# A minibinder meets an rRNA methyltransferase

The starting design is a helical minibinder of 70 residues that lays its second and third helices against an rRNA methyltransferase from Bacilli.

The starting binder: PSEAEREAMRRLAQEYEPRALELMKEKGIDDPDLIREVLETIQNIAEEAKNVQAAEEQLETLYDMIKDLN

The target: MRVVSGKFGSRSLKPVPGSKTRPTTDKVKESLFNMIGPFFNGGSFLDLYAGSGSVAIEAVSRGIDSAVLVDHQYLAIKTIKENVKMTKEMDAFRIYKMDSDMALNRFADKNDKFDYIFLDPPYKDQKMVDQLHIIKEKELLNEDGIVICETDDNVVLKDDVEGYDMVKQKKYGITIISIYRIKRG

The two are predicted to dock like this:
Amino acid sequence: MRVVSGKFGSRSLKPVPGSKTRPTTDKVKESLFNMIGPFFNGGSFLDLYAGSGSVAIEAVSRGIDSAVLVDHQYLAIKTIKENVKMTKEMDAFRIYKMDSDMALNRFADKNDKFDYIFLDPPYKDQKMVDQLHIIKEKELLNEDGIVICETDDNVVLKDDVEGYDMVKQKKYGITIISIYRIKRG
Amino acid sequence: PSEAEREAMRRLAQEYEPRALELMKEKGIDDPDLIREVLETIQNIAEEAKNVQAAEEQLETLYDMIKDLN
Repeated sequence: MRVVSGKFGSRSLKPVPGSKTRPTTDKVKESLFNMIGPFFNGGSFLDLYAGSGSVAIEAVSRGIDSAVLVDHQYLAIKTIKENVKMTKEMDAFRIYKMDSDMALNRFADKNDKFDYIFLDPPYKDQKMVDQLHIIKEKELLNEDGIVICETDDNVVLKDDVEGYDMVKQKKYGITIISIYRIKRG
Repeated sequence: PSEAEREAMRRLAQEYEPRALELMKEKGIDDPDLIREVLETIQNIAEEAKNVQAAEEQLETLYDMIKDLN
């Protein structure tokens, strides 16, 4: 896998060995960032199930100011650190080895807010919807911020998640990207 | 992958597991959570790799990561 575009474009990224979560492909990354970018004039990005860090590194490559990368696995954190070091812009990244729910609570306690939150949990289940509710309740999104959810084609997230509007949902092979924002009211 | 290829990947993982455990012991790694993560990773490689070559490459990467743990 590689960085698709931006200031780190074409650089190779190391995968996490034996990951149960399928890495986001270069094609899916390109399509995702075309929907939400394609380039940014700053902002903050949270990758709550970062894996190799591929998505968060792409975001910074395309102009995000700062990215926060969370994963609970030691091997993922080691891979993230190696991939981030390759960018030579380590100050743009904050890396936490932490459970995802604990990370959300930590960010809420610090009044951290994000323009983009990316969710790609290793298991399709109610946890993603539960974390959408936590993100809203804990006010973790900046104004006009969005949550990006990646699922397998066996899991189609609904457009009626309480408190959210579904901005877009698109299928790319066996991957579905669902984008939510908080309802205006 | 074929059943023969799946069996070959299982055997490769079975051979690799004691080698990884021995390397961790040699480096003084006794964190049970990290040991469990490594063992689970070896099993996941055998279950999910596209073919024997991909499994071997991933197992070699894992071994190299263990070497760097200090």

All structures here are modeled, so every effect on binding is a prediction rather than a measurement.

The target offers a loop carrying P17, G18 and K20, and a helix carrying Y74, L75, K78 and E82. From the binder's helix 2, E37 hydrogen-bonds to the backbone of Y74 and L75, L34 leans on Y74, T41 spans P17 and L75, and N44 and I45 meet G18. From helix 3, Q58 hydrogen-bonds to the G18 backbone, while T61, L62 and M65 together cover P17 and L75. This design is the first parent sequence, and any mutant that outranks its parent takes over that role.

## The binder's contact face and tail

What happens with E37Q/T41A/E60Q/M65K? Predicted affinity falls steeply, and the mutant finds no reliable position on the target. E37Q removes a charge that faced the target's backbone, T41A shortens a contacting side chain, and M65K puts a positive charge where methionine lay against the target's P17, L75 and K78. The binder's E60 had no lasting contact. With several plausible causes, no single swap can be blamed.

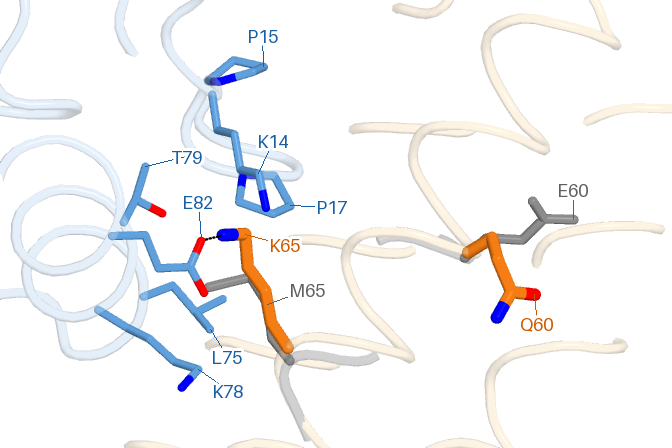
M65K and E60Q near target P17, L75 and K78, with old side chains in gray, new ones in orange and target residues in blue. Only one of the repeated predictions is pictured each time, with dashes for its possible hydrogen bonds; some don't hold up in repeat predictions, and the text doesn't count them.

How does N44H/I45E/L69S fare? It ranks far lower, with no dependable binding mode. In the parent sequence, N44 and I45 fit against the target's G18, and L69, in the tail after helix 3, touches its Y74. Making hydrophobic contact residues polar probably costs packing, though the histidine may also contribute.

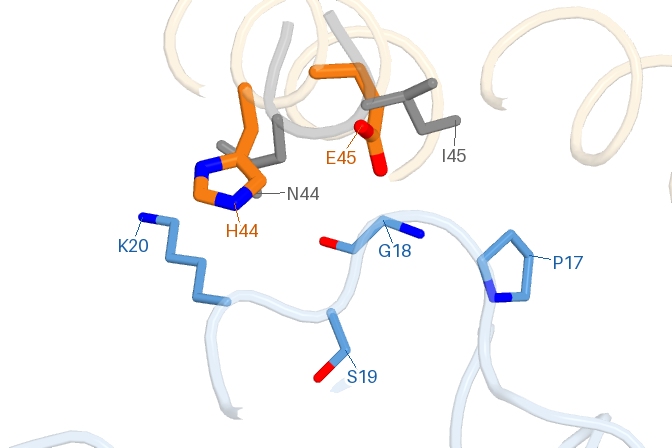
N44H and I45E beside target P17, G18, S19 and K20.

And L69F alone? It comes out ahead in the prediction and becomes the parent sequence. Where leucine reached only the target's Y74, phenylalanine also reaches L75 and K78, and the binder's D68 gains a salt bridge to K78. The broad ring seems to seat the end of the binder more fully on the target helix.

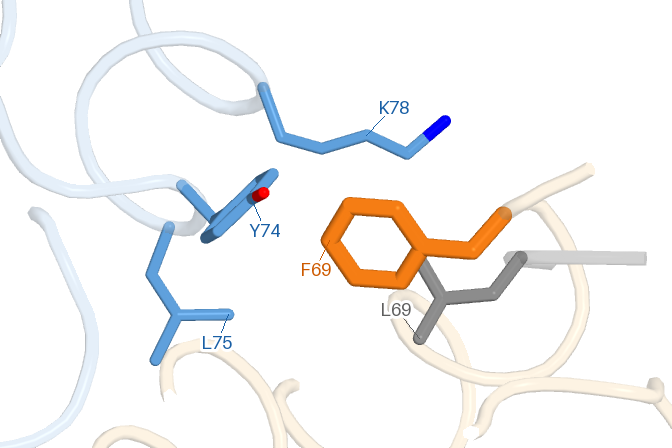
L69F with target Y74, L75 and K78.

## Around the target's P17, G18 and L75

What does I45Y do on helix 2? The calculation strongly disfavors it and cannot place the binder with any certainty. Isoleucine rested on the target's G18. Since glycine has no side chain, that means lying close to the backbone, where a long tyrosine may simply lack room.

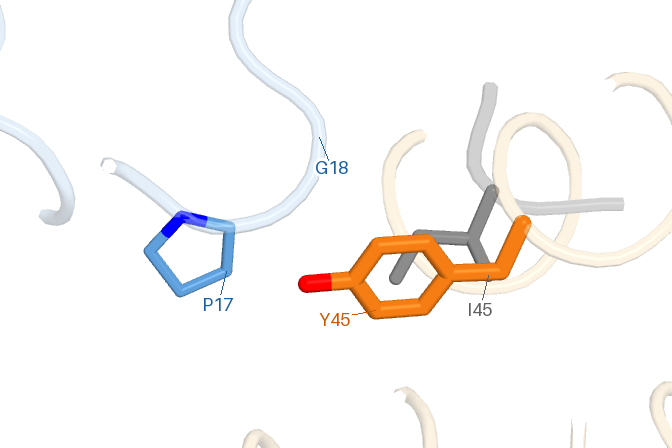
I45Y beside target P17 and G18.

Where does L62F, on helix 3, land? It ranks lower. The ring keeps leucine's contact with the target's L75 and adds P17, and the binder's N70 gains a backbone hydrogen bond to Y74. But the hydrogen bonds from binder D31 to target Y74 and from binder Q58 to target G18 disappear, as does I45's contact with G18. The added bulk may shift the binder at the expense of contacts elsewhere.

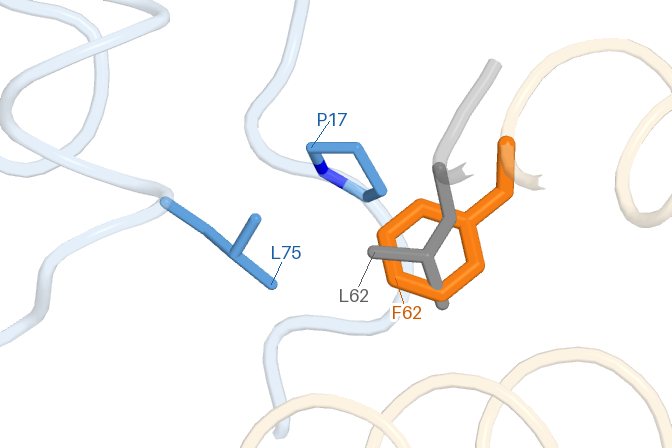
L62F with target P17 and L75.

What if that swap has company, in L34Q/E48Q/L62F/F69N? Predicted affinity falls. The binder's Q34 still lies on the target's Y74, Q48 only grazes the target loop, and F62 again adds P17, with the same losses at D31, I45 and Q58. N69 gives up the tail's hold on the target helix, and new contacts from binder M65 to target K78 and T79 apparently do not compensate.

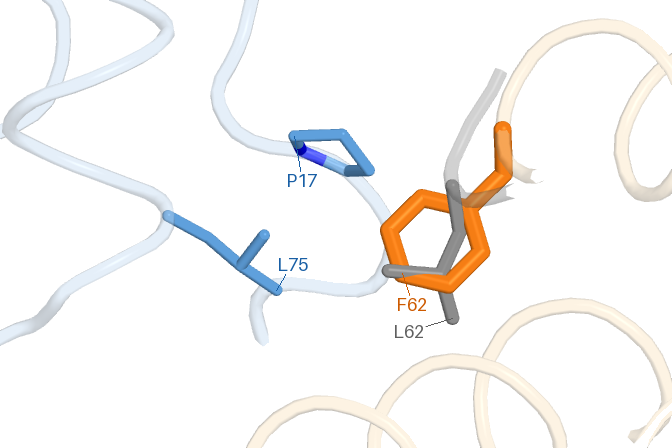
The L62F swap of this mutant, beside target P17 and L75.

## Along the target helix and out to K20

How is L34P/Q58F/D68H/F69N judged? It comes out far behind in the prediction, without a settled complex. Proline can distort the binder's helix 2, F58 cannot make glutamine's hydrogen bond, H68 lacks the negative charge that paired with the target's K78, and N69 lacks the ring that covered Y74. Any of these could matter.

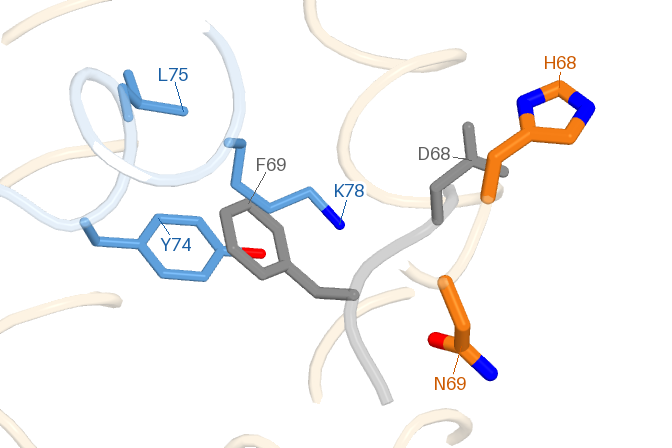
D68H and F69N near target Y74, L75 and K78.

What about M65F by itself? The calculation disfavors it. Flexible methionine touched the target's P17, L75 and K78, whereas the ring misses P17. The binder also loses D68's salt bridge to K78 and F69's contact with L75, although D68 is no longer near the like-charged E82. In this parent sequence, the rigid ring appears to unsettle its neighbors.

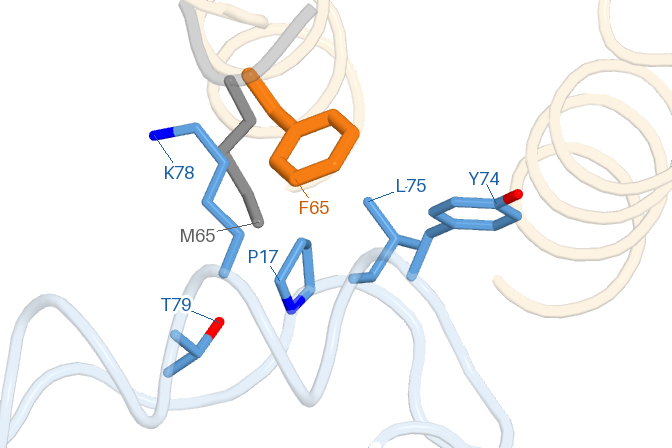
M65F among target P17, L75 and K78.

Does E48D, on helix 2, make a difference? The ranking is essentially unchanged, and the parent sequence stays. Either acid only brushes the target's K20, so side-chain length probably matters little at this edge.

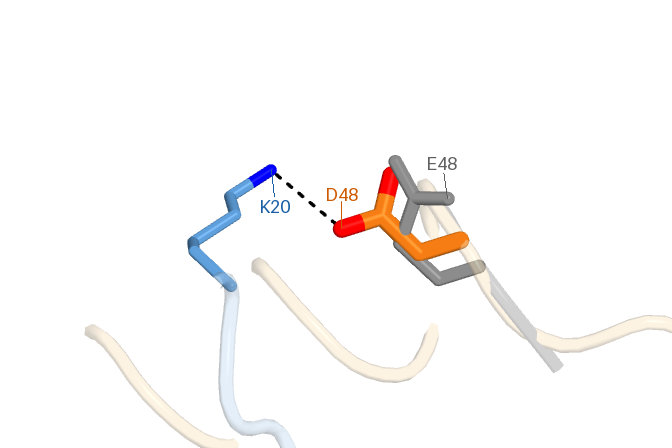
E48D beside target K20.

What follows from E37L/Q58A/M65L? Predicted affinity drops sharply, and no trustworthy placement emerges. Leucine and alanine side chains cannot supply the hydrogen bonds that the binder's E37 and Q58 made to the target's backbone. That is a likely cost, but it cannot be separated from putting a branched residue at position 65.

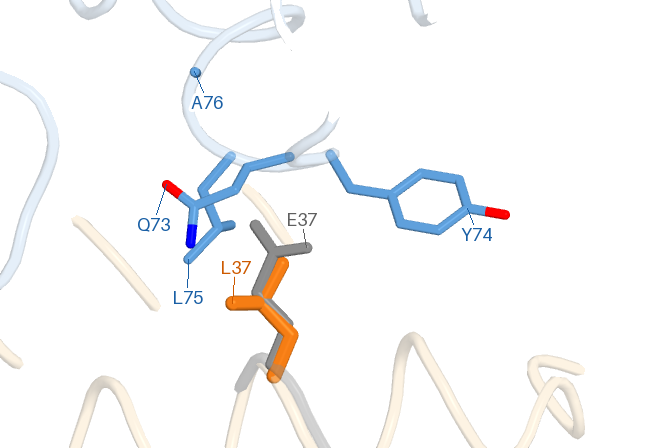
E37L, overlaid on the parent's pose, near target Q73, Y74 and L75.

How do the chemically similar swaps L34F/E37D/I45L/F69Y do? The mutant ranks far lower, and its position on the target is unresolved. In the parent sequence, L34, E37 and F69 all touch the target's Y74, and I45 touches G18. Similar chemistry does not preserve shape: aspartate, for example, keeps glutamate's charge but has less reach.

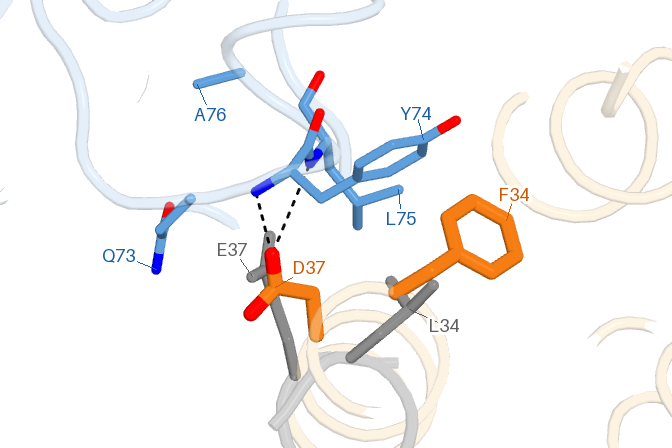
E37D and L34F around target Q73, Y74 and L75.

And N44Q/Q58L/M65W? It is heavily disfavored by the calculation, which finds no convincing fit. The binder's N44 only skims the target's G18 in this parent, while Q58 offers a hydrogen bond that leucine cannot. Tryptophan may also crowd methionine's place among the target's P17, L75 and K78.

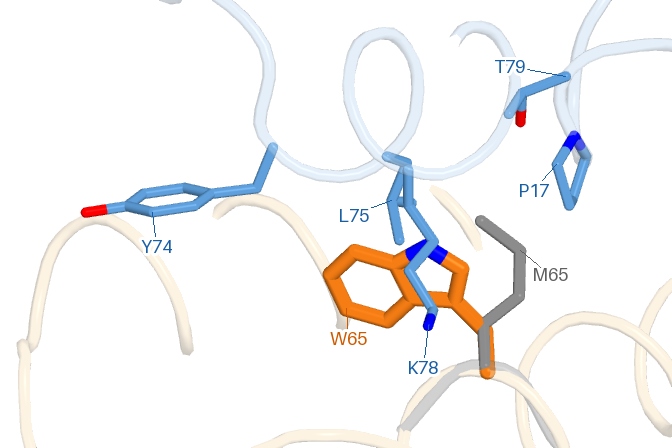
M65W, superimposed on the parent's pose, with target P17, L75 and K78.

## The middle of helix 2 and the outer surface

What comes of E22A/D30T/T41A/K67A? Predicted affinity rises, and all four swaps pass into the parent sequence. Binder positions 22, 30 and 67 have no steady hold on the target before or after. T41 pressed on the target's L75, whereas A41 lightly grazes P17, G18 and L75, and the binder's L62 now reaches P17. A smaller residue may let the surfaces settle together, but the other swaps could share the credit.

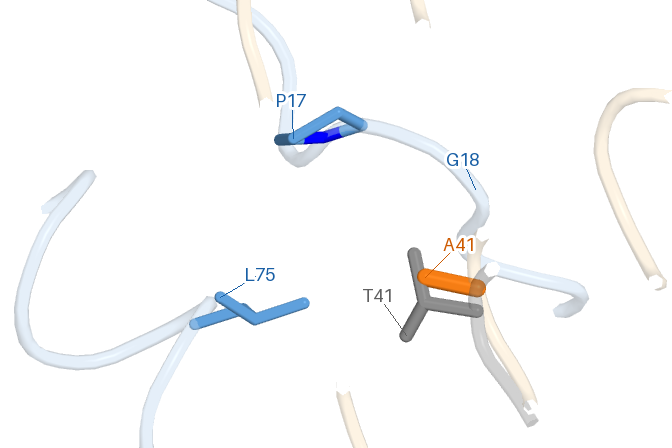
T41A facing target P17, G18 and L75.

Where does A20I/E37D/E40Q/T61S stand? It falls far behind in the prediction. Binder positions 20 and 40 still make no lasting contact. D37 scarcely reaches the target's Y74 and L75 and loses glutamate's hydrogen bonds to their backbone, S61 loosens the contact with P17, and F69 slips off L75. Backbone NH groups at the start of a helix suit a carboxylate, and aspartate is probably too short to reach them.

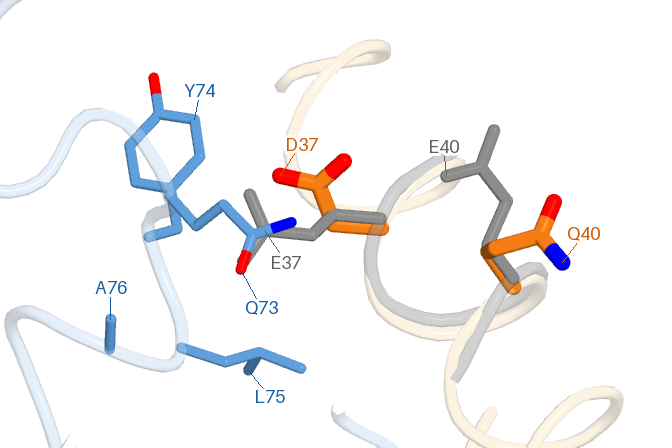
E37D and E40Q near target Q73, Y74 and L75.

What is the effect of I45Q/E47Y/M65I? Predicted affinity falls a long way, leaving no well-defined complex. A polar side chain replaces the isoleucine on the target's G18, a ring replaces an acid that hardly met K20, and a branched residue replaces the methionine on P17, L75 and K78. Disturbed packing at 45 or 65 is a reasonable guess.

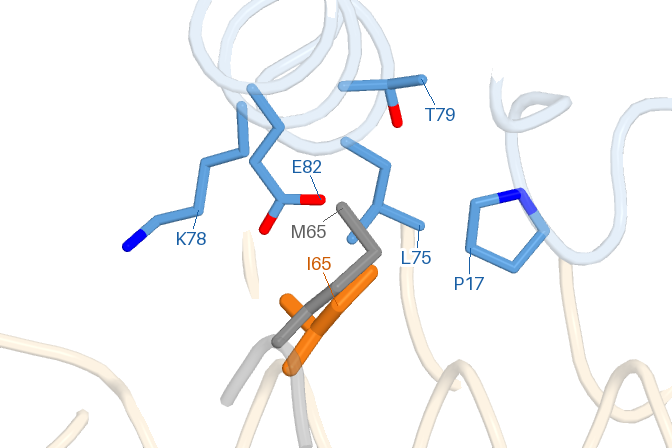
M65I near target P17, L75 and K78.

## The hydrophobic center

What happens with I29L/L62F/M65F? It ranks higher and becomes the parent sequence. The binder's L29, in a loop, stays clear of the target. F62 covers the target's P17 and L75 as leucine did, while F65 keeps P17 and K78 but leaves L75. The binder also loses Q58's hydrogen bond and D68's packing against K78, so the contacts do not explain the gain. Each ring alone was disfavored in an earlier parent; they may fit better together, or benefit from L29 or the room left by A41.

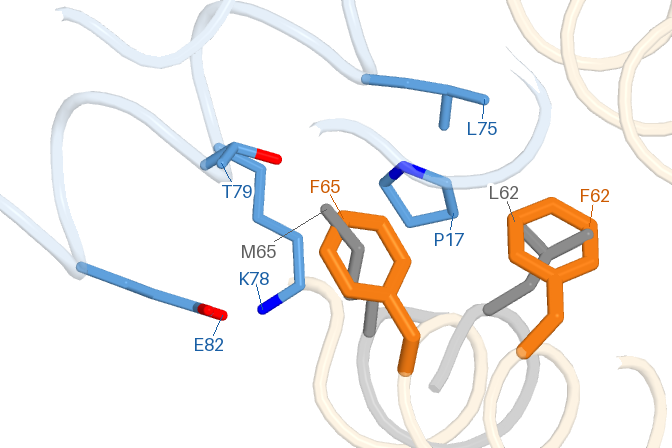
M65F and L62F with target P17, L75 and K78.

How does D31L/I45V/F62E/F65I compare? The calculation strongly disfavors it and yields no credible docking. D31L removes a hydrogen bond to the target's Y74, and I45V and F65I shrink contacting side chains. F62E brings a charge to the nonpolar P17 and L75, which is probably costly, though nothing here isolates it.

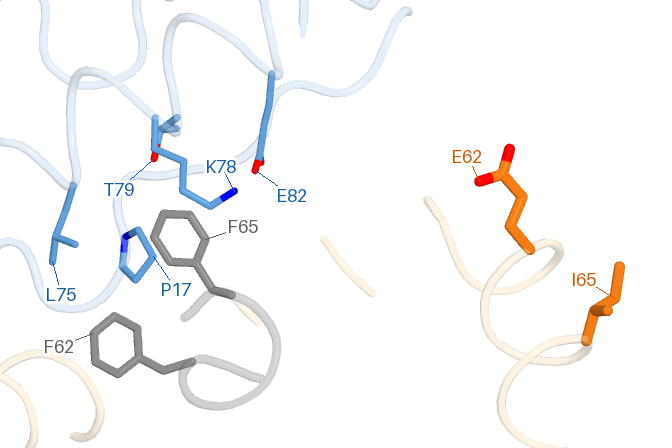
F65I and F62E, laid onto the parent's pose, near target P17, L75 and K78.

What does A41V do? It ranks far lower. Alanine lightly touched the target's P17, G18 and L75, while valine presses on P17. The binder's N44 and I45 lose their packing against G18, and F69 leaves Y74. The branched side chain seems to act as a wedge between the surfaces.

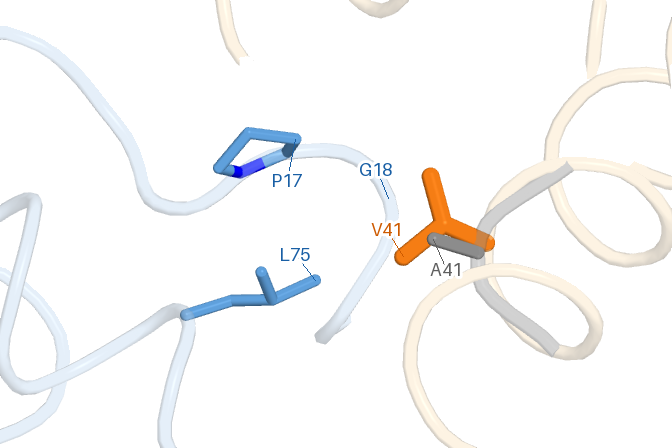
A41V facing target P17, G18 and L75.

## The interface as a whole

The best design carries E22A/I29L/D30T/T41A/L62F/M65F/K67A/L69F and comes out far ahead of the start, with a confidently predicted interface.

Its sequence: PSEAEREAMRRLAQEYEPRALALMKEKGLTDPDLIREVLEAIQNIAEEAKNVQAAEEQLETFYDFIADFN

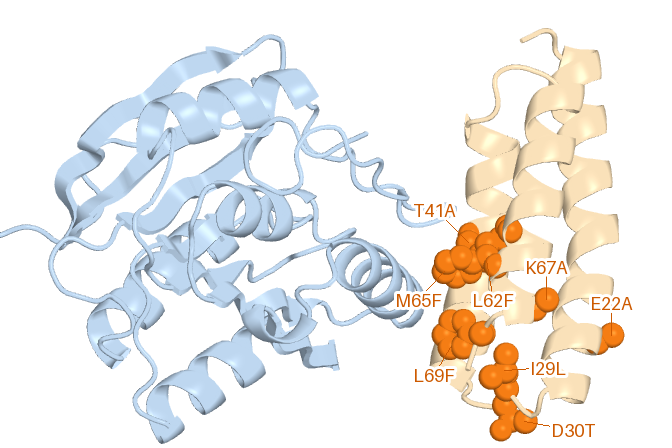
The final complex, with the target pale blue, the binder pale orange and side chains that differ from the start as orange spheres.

What, then, does this target want? At its helix, the predictions favor glutamate at binder position 37, long enough to hydrogen-bond to the Y74 and L75 backbone, and phenylalanine at 69 against Y74 and K78. The binder's D31 and L34 also hold Y74, and D68 pairs with K78. At the target loop, they favor a small alanine at 41, with N44 and I45 kept against G18. Between these patches, positions 62 and 65 call for hydrophobic side chains, with phenylalanines favored only as a pair, alongside L29 and A41.

The predictions argue most directly against valine at 41 and tyrosine at 45. Mutants that replace E37, put a charge at 62 or 65, or make 69 small and polar also all rank lower, although each carries other swaps too.